Substitutions in a minibinder against Cystatin-2-like

The target was Cystatin-2-like from Lepisosteidae, possibly a single domain of the protein.

Target sequence: MGLVWYSFCGLVCFAFLKASTQMVGDIREASVDDPGVLKSAQFAVDEYNKASNDMYLSKLIKITYAKQQVVNGIKYYLGVELGHTECEKRNFSDACSCNLPPSQDQTIFCRFEVLVVAWRNETTLLSMSC

Starting minibinder: GLSKEEVAKEIKDKEKKNPDYFKDTFKNLDFSPDDVVLLADVYDEYGSKNSEYGQGLYKIKGTNIAALYPQRKKDDKFEIEDMALIPEEELQ

Co-folded model of the target and the binder:
């Protein structure tokens, strides 16, 4: 009984320890006018709405800062201000389909990390902190 | 994208600055510009090769070196701002 447990734990720990041997780029400032920044911010807002327990969608007010890093893809570090809307999630597929303006009074600030692997058409939310 | 000469030069410059990393990570460091192969000429989510922003994914034949370069077009020329080096077996 105990030997099987130790074997599983050992294999899992070894797999996690073999992380990255990549030489990644520096974290650099990115323009909020960069289409990759804007698309990544909108993707992160959509993921926020999916994870939120709020019955209403939140929308992007502005991107406060953007940074990027070349890794196995482009990693974006985004500071985003979101505003609450009167769009009910059950009636809208995403924040872009909501035609109501975001509240300037009910706002939150979120930090997102988004990985874009363009040659695989893959976008992943790596971190969300609101 | 970038020329084969530019890609080879940037990789060799990184090797000179980080010799132990290259020796520990990559199998063969003896290559020339002719070994550079463009795997993907990847552009931003808009799919335009004329976009100001994009990235090129390169491989070096006979090695396990892959390099990812973000490309930024300014004044009708691409600028290299940074590079990532990825062992080909780790490439996503």
């Amino acid at each position: 009984m105990g030997l099987v447990w130790y074997s599983f734990c050992g294999l899992v720990c070894f797999a996690f320890l073999k992380a990255s041997t990549q030489m990644v780029g520096d974290i650099r400032e990115a323009s909020v006018d960069d289409p990759g920044v804007l698309k990544s911010a909108q993707f992160a807002v959509d993921e926020y709405n999916k994870a939120s327990n709020d019955m209403y969608l939140s929308k992007l007010i502005k991107i406060t800062y953007a940074k990027q890093q070349v890794v196995n893809g482009i990693k974006y570090y985004l500071g985003v201000e979101l505003g609450h809307t009167e769009c009910e999630k059950r009636n809208f597929s995403d924040a872009c389909s909501c035609n109501l303006p975001p509240s300037q009074d009910q706002t939150i600030f979120c930090r997102f990390e988004v990985l874009v692997v363009a040659w695989r058409n893959e976008t992943t939310l790596l971190s969300m902190s609101c | 994208g970038l020329s084969k000469e530019e890609v080879a030069k940037e990789i060799k410059d990184k090797e000179k600055k980080n010799p132990d990393y290259f020796k520990d990570t990559f199998k063969n460091l003896d290559f020339s510009p002719d070994d550079v192969v463009l795997l993907a000429d990847v552009y931003d989510e808009y799919g335009s090769k004329n976009s100001e922003y994009g990235q090129g994914l390169y491989k070096i034949k006979g090695t396990n070196i892959a390099a990812l370069y973000p490309q930024r077009k300014k004044d009708d020329k691409f600028e290299i701002e940074d590079m990532a080096l990825i062992p080909e077996e780790e490439l996503q």

Every structure and binding outcome described here was computed rather than measured.

(1) The variant T25F/L85G/E90D/L91S was a far poorer predicted binder than the starting design, which was retained. No reliable complex emerged. On binder strand 4, L85 had packed against target M23 and shared a backbone hydrogen bond with it, while the loop residue E90 had hydrogen-bonded to target T21, Q22 and N72. Binder T25 and L91 had only grazed the target. Glycine's flexibility and aspartate's shorter reach could both have mattered, but the effects could not be separated.

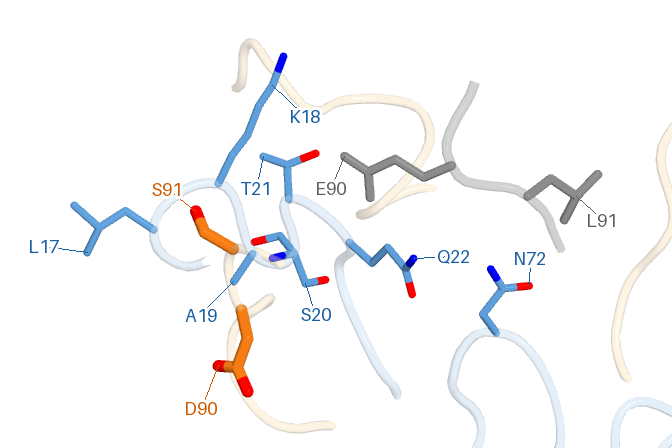
E90D and L91S laid onto the earlier pose near target T21, Q22 and N72, with old side chains gray, new ones orange and target residues blue. Only one of the repeated predictions is pictured each time, with dashes for its possible hydrogen bonds; the discussion ignores those that don't recur across predictions.

(2) L91Q alone was predicted to diminish binding greatly and was discarded. L91, in the binder's C-terminal loop, had made only marginal contact with target N72 and W119, yet with glutamine there the binder could not be placed reliably. Those contacts did not explain the result. The hydrophobic leucine may instead have held the loop in shape.

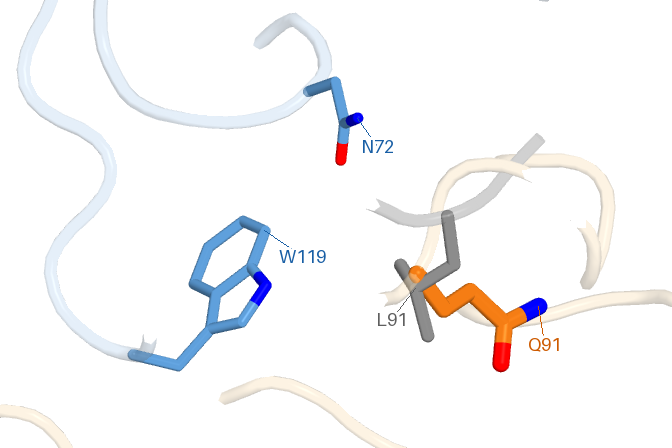
L91Q beside target N72 and W119.

(3) With E45W/S48N/Y69F/I80V the modelled interaction got stronger, and this variant became the best design so far. On binder strand 1, E45 had lacked a steady partner, whereas W45 packed against target G36 and V116 and hydrogen-bonded to the G36 backbone. Tryptophan's broad ring and NH group suit both roles. The other substituted positions had no steady target contact before or after. Binder Q92 gained contacts with target N72 and V117, while binder V42 and Y46 lost their packing on target W119 and P35, respectively. W45 was a plausible contributor but was not tested alone.

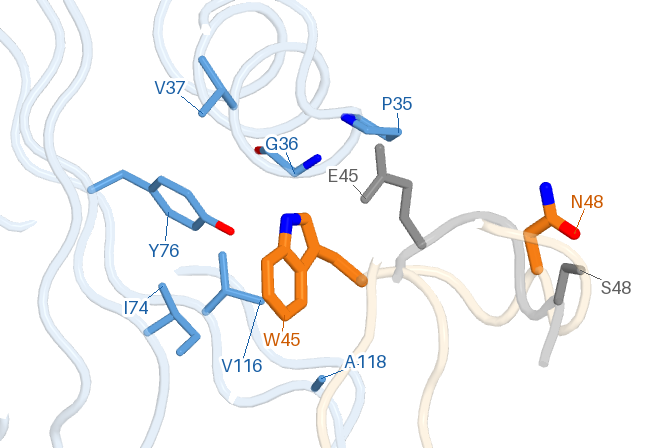
E45W and S48N with target P35, G36, V116 and neighbouring residues.

(4) Q55Y/L68W/L91Q/Q92T gave a much weaker modelled interaction than the best design so far and was dropped. Binder Q55 on strand 2 had rested on target I74, L68 on strand 3 had lain against target V70, G73 and W119, and the terminal Q92 had engaged target N72, V117 and W119. No dependable arrangement was found for the variant. Larger aromatic rings might have crowded this surface, but L91Q had already caused a comparable loss by itself.

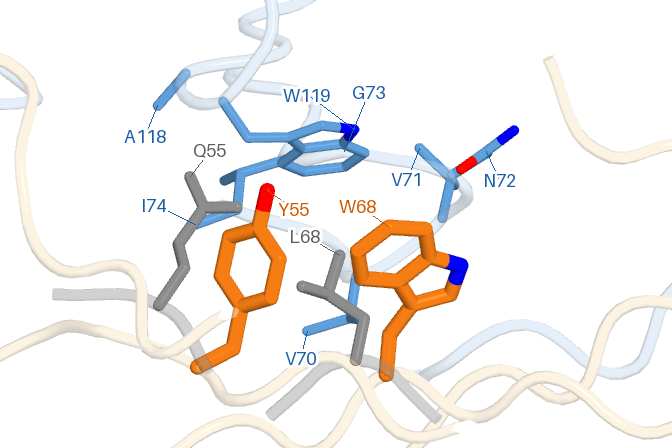
L68W and Q55Y with target V70, G73, I74 and W119.

(5) D44E/P70A was predicted to boost binding, and both substitutions were carried forward. On binder strand 3, P70 had packed against target V70 and I74, whereas alanine only brushed V70. Position 44 on strand 1 had no steady target contact with either acid. Binder Y21 gained packing on target T21, Y46 exchanged target K39 for P35, and Y53 lost target P35. The contacts offered no clear explanation, although replacing proline restores a backbone NH and may have regularized the strand.

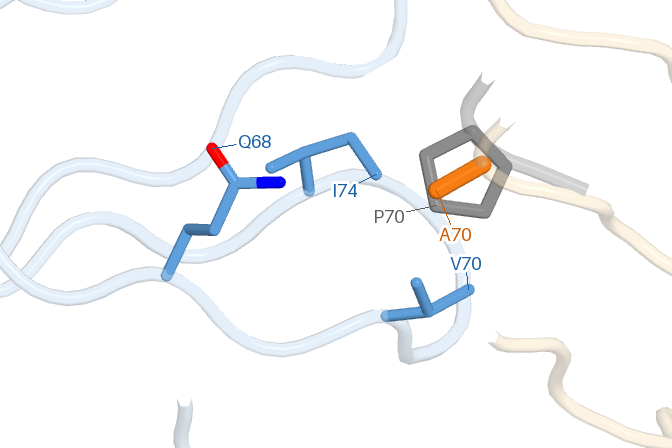
P70A with target Q68, V70 and I74.

(6) A40L/D82N/I86L/P87S made a far poorer predicted binder and was set aside. On binder strand 4, D82 had formed a salt bridge with target R28. Neutral asparagine lost that pairing, although it kept the hydrogen bond to the target D26 backbone. P87 had packed on target T21 and Q22, but serine scarcely reached T21. Binder L86 retained the contacts of isoleucine, and L40 added packing on target A118 and W119. The lost charge pair and proline packing were reasonable suspects, though neither was isolated.

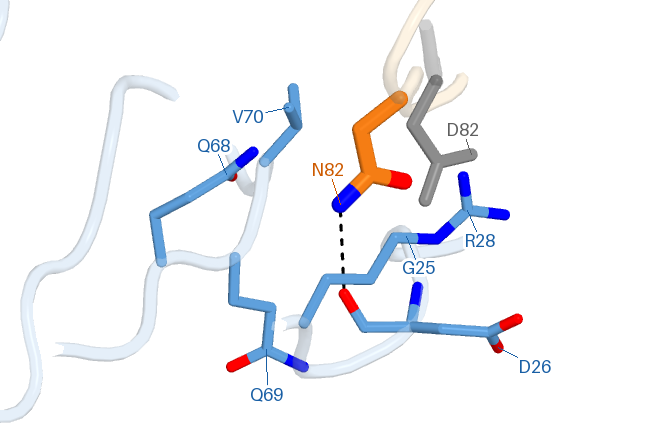
D82N with target G25, D26, R28 and V70.

(7) A40S left predicted binding essentially unchanged and was not adopted. Alanine on binder strand 1 had skimmed target W119, and serine packed against it. Binder Q55 gained contact with target A118, while binder I86 lost target Q22. The position appeared to accept a small polar side chain without benefit.

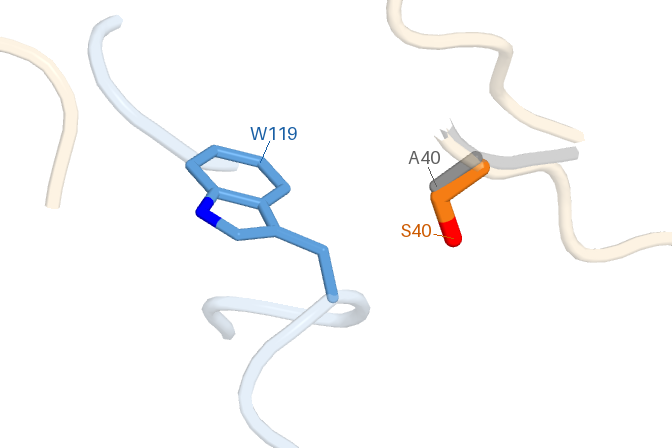
A40S beside target W119.

(8) The modelled interaction got weaker with N18M/A40E, so the best design so far stood. In a binder loop, M18 packed on target M23 as asparagine had, and E40 packed on target W119. Binder Y21, however, lost its hydrogen bond to the target T21 backbone and its packing on T21 and Q22, while binder K14 and F22 gained contacts along that segment. Either this rearrangement or a charge placed against the tryptophan could have been responsible.

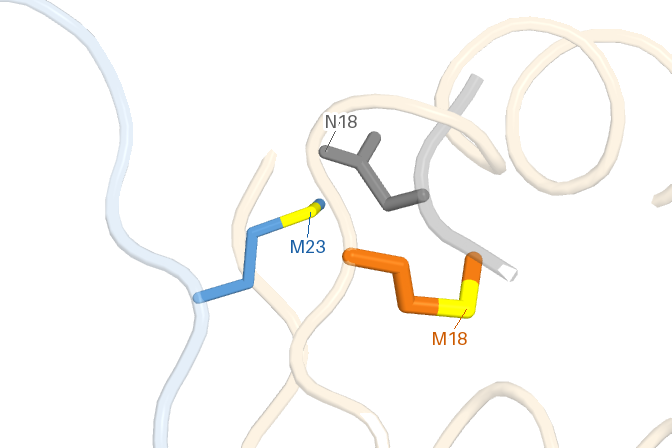
N18M beside target M23.

(9) Y21N/D82A was predicted to diminish binding and was not kept. Y21, on binder helix 2, had lain along target T21, Q22 and M23 and hydrogen-bonded to the backbone of T21 and M23. The shorter asparagine retained only packing on M23. Binder A82 lost both the salt bridge with target R28 and the hydrogen bond to target D26. New contacts from binder K14 and F22 to target M23 apparently did not compensate.

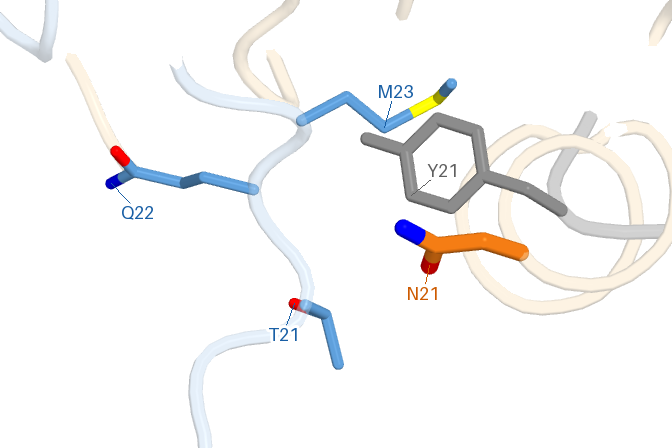
Y21N with target T21, Q22 and M23.

(10) The single substitution L57E yielded a poorer predicted binder and was rejected. Leucine on binder strand 2 had packed against target W119. Glutamate still did so and added a hydrogen bond, but binder E90 lost its backbone hydrogen bond to target N72, and binder Q92 lost packing there. The cost of partly burying a carboxylate against an aromatic ring may have outweighed the new bond.

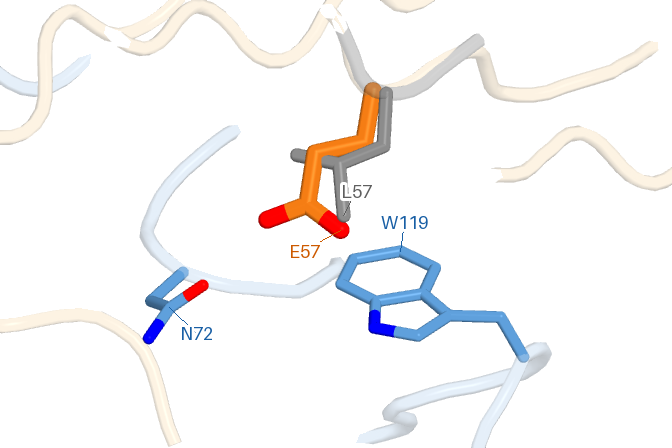
L57E with target N72 and W119.

(11) V42F strengthened the modelled interaction and became part of the best design so far. Both valine and phenylalanine at this position on binder strand 1 packed against target A118, so a change of partners did not explain the gain. The larger ring may have covered the small, nonpolar alanine more fully or firmed up the binder's sheet.

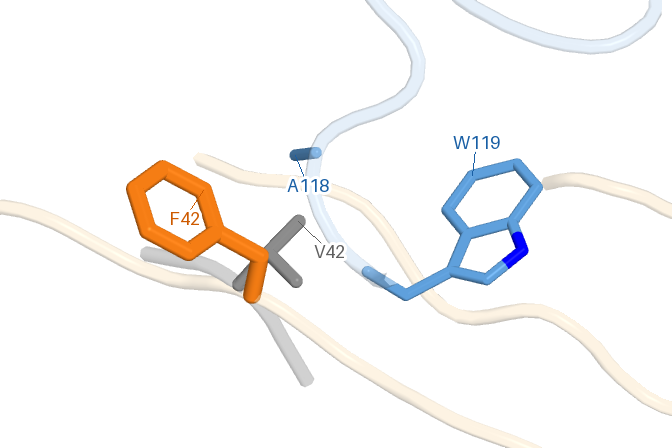
V42F with target A118 and W119.

(12) Y21V/E81V was predicted to diminish binding sharply and was discarded. Like asparagine before it, valine at binder position 21 kept only the packing on target M23, losing the hydrogen bonds and the contacts with target T21 and Q22. Position 81 on binder strand 4 remained at the fringe of target R28 and Q68. Although tyrosine was never replaced alone, the repeated pattern suggested that its long ring and hydroxyl were both useful.

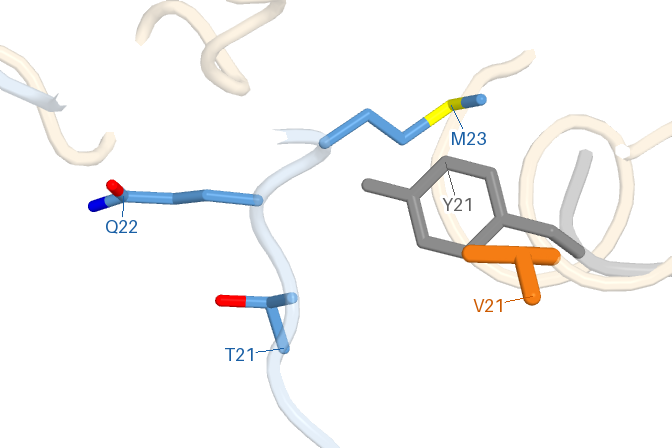
Y21V with target T21, Q22 and M23.

(13) With M83Y the modelled interaction became weaker, and methionine was retained. Either residue on binder strand 4 made only glancing contact with target M23, V24, G25 and V70. Binder E90 lost its hydrogen bond to target Q22, while binder K14 and F22 gained packing on target M23. The cause was unclear, though the stiffer, bulkier ring may have disturbed packing within the binder.

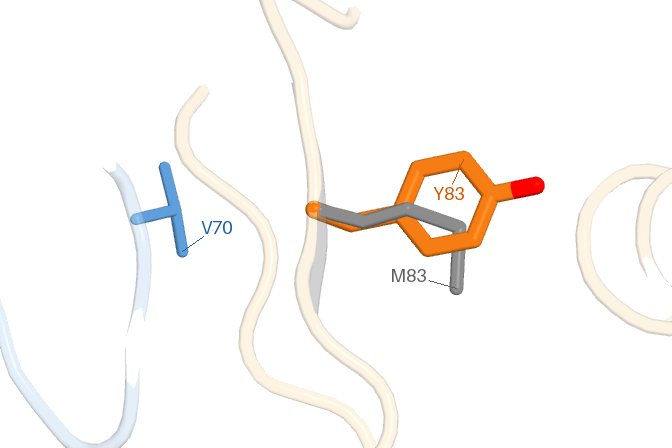
M83Y beside target V70.

(14) D82Y was a far poorer predicted binder and was not carried forward. The binder's aspartate had packed on target G25 and R28, hydrogen-bonded to the D26 backbone and paired with the charge of R28. Tyrosine left no credible model of the complex. Together with the asparagine and alanine variants, this suggested that a compact acid suited the site despite the nearby negative charge of target D26.

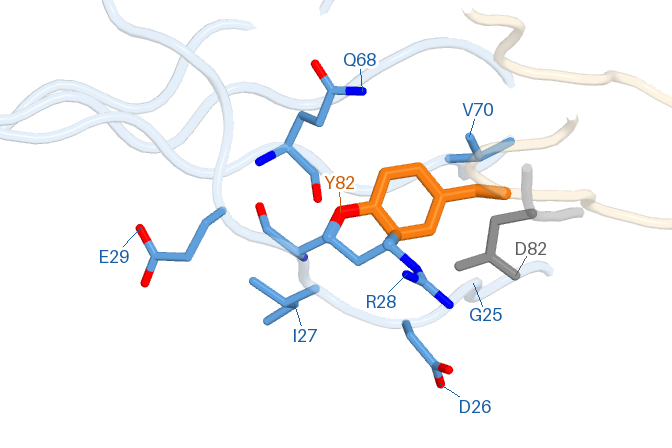
D82Y with target G25, D26, R28 and V70.

(15) Predicted binding diminished greatly with A40T/L85D, which was dropped. Binder A40 had packed on target W119, and binder L85 had met target M23 through both side chain and backbone. The variant could not be positioned reliably. Aspartate is a poor partner for methionine and tends to disfavor strands, making it the likelier cause, although a contribution from threonine could not be excluded.

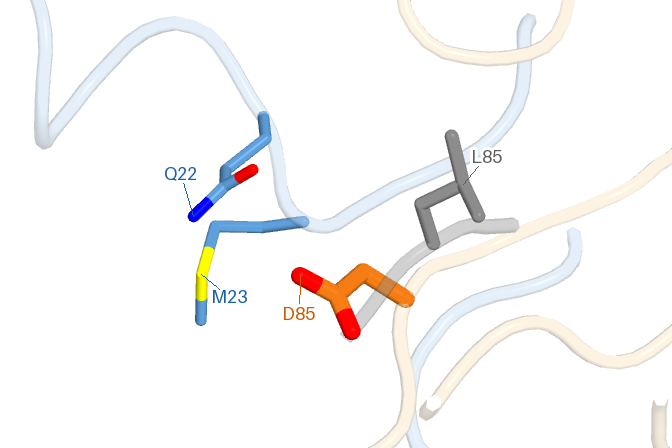
L85D with target Q22 and M23.

(16) K14F/Y53Q/L85F/P87Q produced a much weaker modelled interaction, leaving the best design so far in place. On binder strand 2, Y53 had hydrogen-bonded to target Q68, whereas glutamine packed on target D34. Binder F85 preserved the contacts with target M23, and Q87 hydrogen-bonded to target T21 but lost Q22. F14 on binder helix 1 had no steady partner. Binder N18 also lost target M23, and binder Y21 lost target T21. A new salt bridge between binder R72 and target D34 seemingly did not offset these losses.

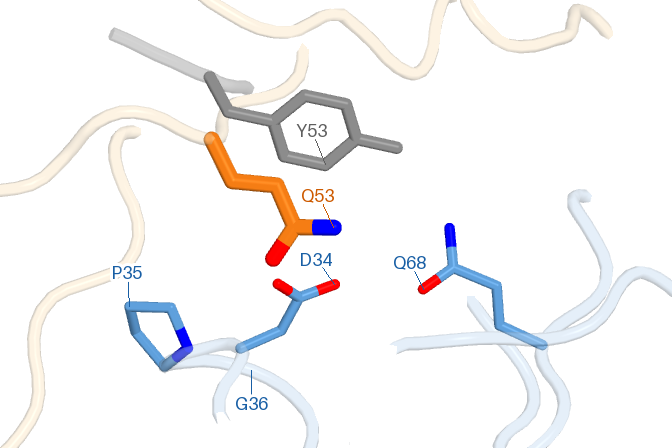
Y53Q with target D34, P35, G36 and Q68.

(17) L91K was predicted to diminish binding severely, and leucine was kept. The binder's leucine had only grazed target N72, and lysine had no steady target contact. Nearby, binder I86 lost packing on target Q22, and binder P87 and E90 lost packing and a hydrogen bond, respectively, with target T21. As with serine and glutamine, the result fitted an indirect role for leucine in organizing the C-terminal loop.

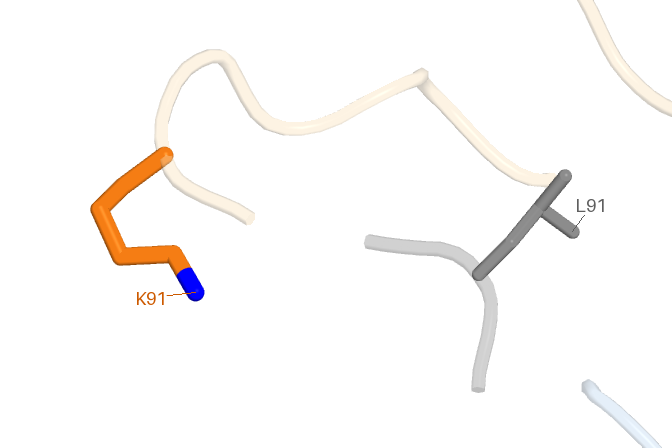
L91K with the old binder laid onto the new pose, where no target residue was close enough to be drawn.

(18) E44Y/K49R/L57M/E90L proved a much poorer predicted binder and was not adopted. In the best design so far, binder E44 and K49 had formed salt bridges with target K39 and D34, respectively, and both were lost. Binder L90 could not reproduce glutamate's side-chain hydrogen bonds to target T21 and Q22, and it also lost the backbone bond to N72. M57 still packed on target W119. The binder shifted on the target, and its Y21 lost much of its hold. The missing polar contacts probably contributed, but their shares were unresolved.

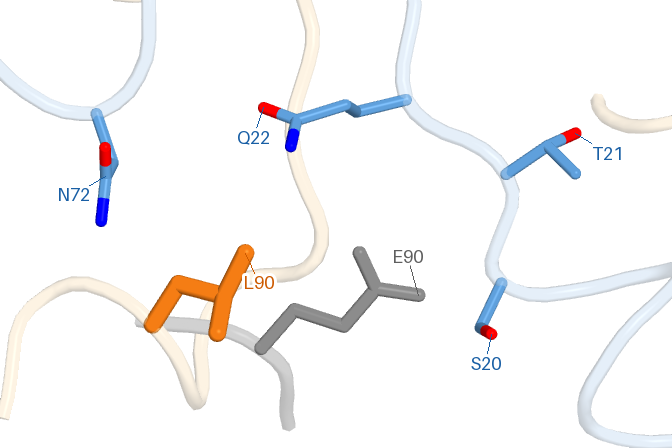
E90L with target S20, T21, Q22 and N72.

The best design overall was the variant from paragraph 11, a far better predicted binder than the start, with a confidently modelled interface. It carried V42F/D44E/E45W/S48N/P70A/Y69F/I80V. In its model, binder N48 contacted target D33 and D34, whereas W45 was no longer among the main contacts.

Final sequence: GLSKEEVAKEIKDKEKKNPDYFKDTFKNLDFSPDDVVLLADFYEWYGNKNSEYGQGLYKIKGTNIAALFAQRKKDDKFEVEDMALIPEEELQ

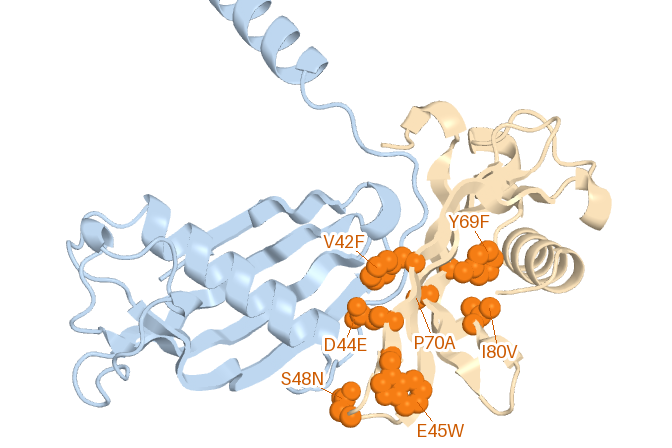
The final complex, with the target pale blue, the binder pale orange and side chains that differ from the start as orange spheres.

The predictions favored a binder that held target T21 to R28 with tyrosine at 21, a compact acid at 82, leucine at 85, proline at 87 and glutamate at 90. On the surface formed by target V70, A118 and W119, they favored nonpolar packing from binder F42, L57 and L68, with a small residue at 40. The best model also paired binder E44 and K49 with the opposite charges of target K39 and D34. Single substitutions supported F42, L57, D82, M83 and L91 directly, while the other preferences rested on combined changes. The predictions disfavored polar residues at 91, an acid at 57 and tyrosine at 82 or 83 and, less certainly, shortening Y21 or replacing L85.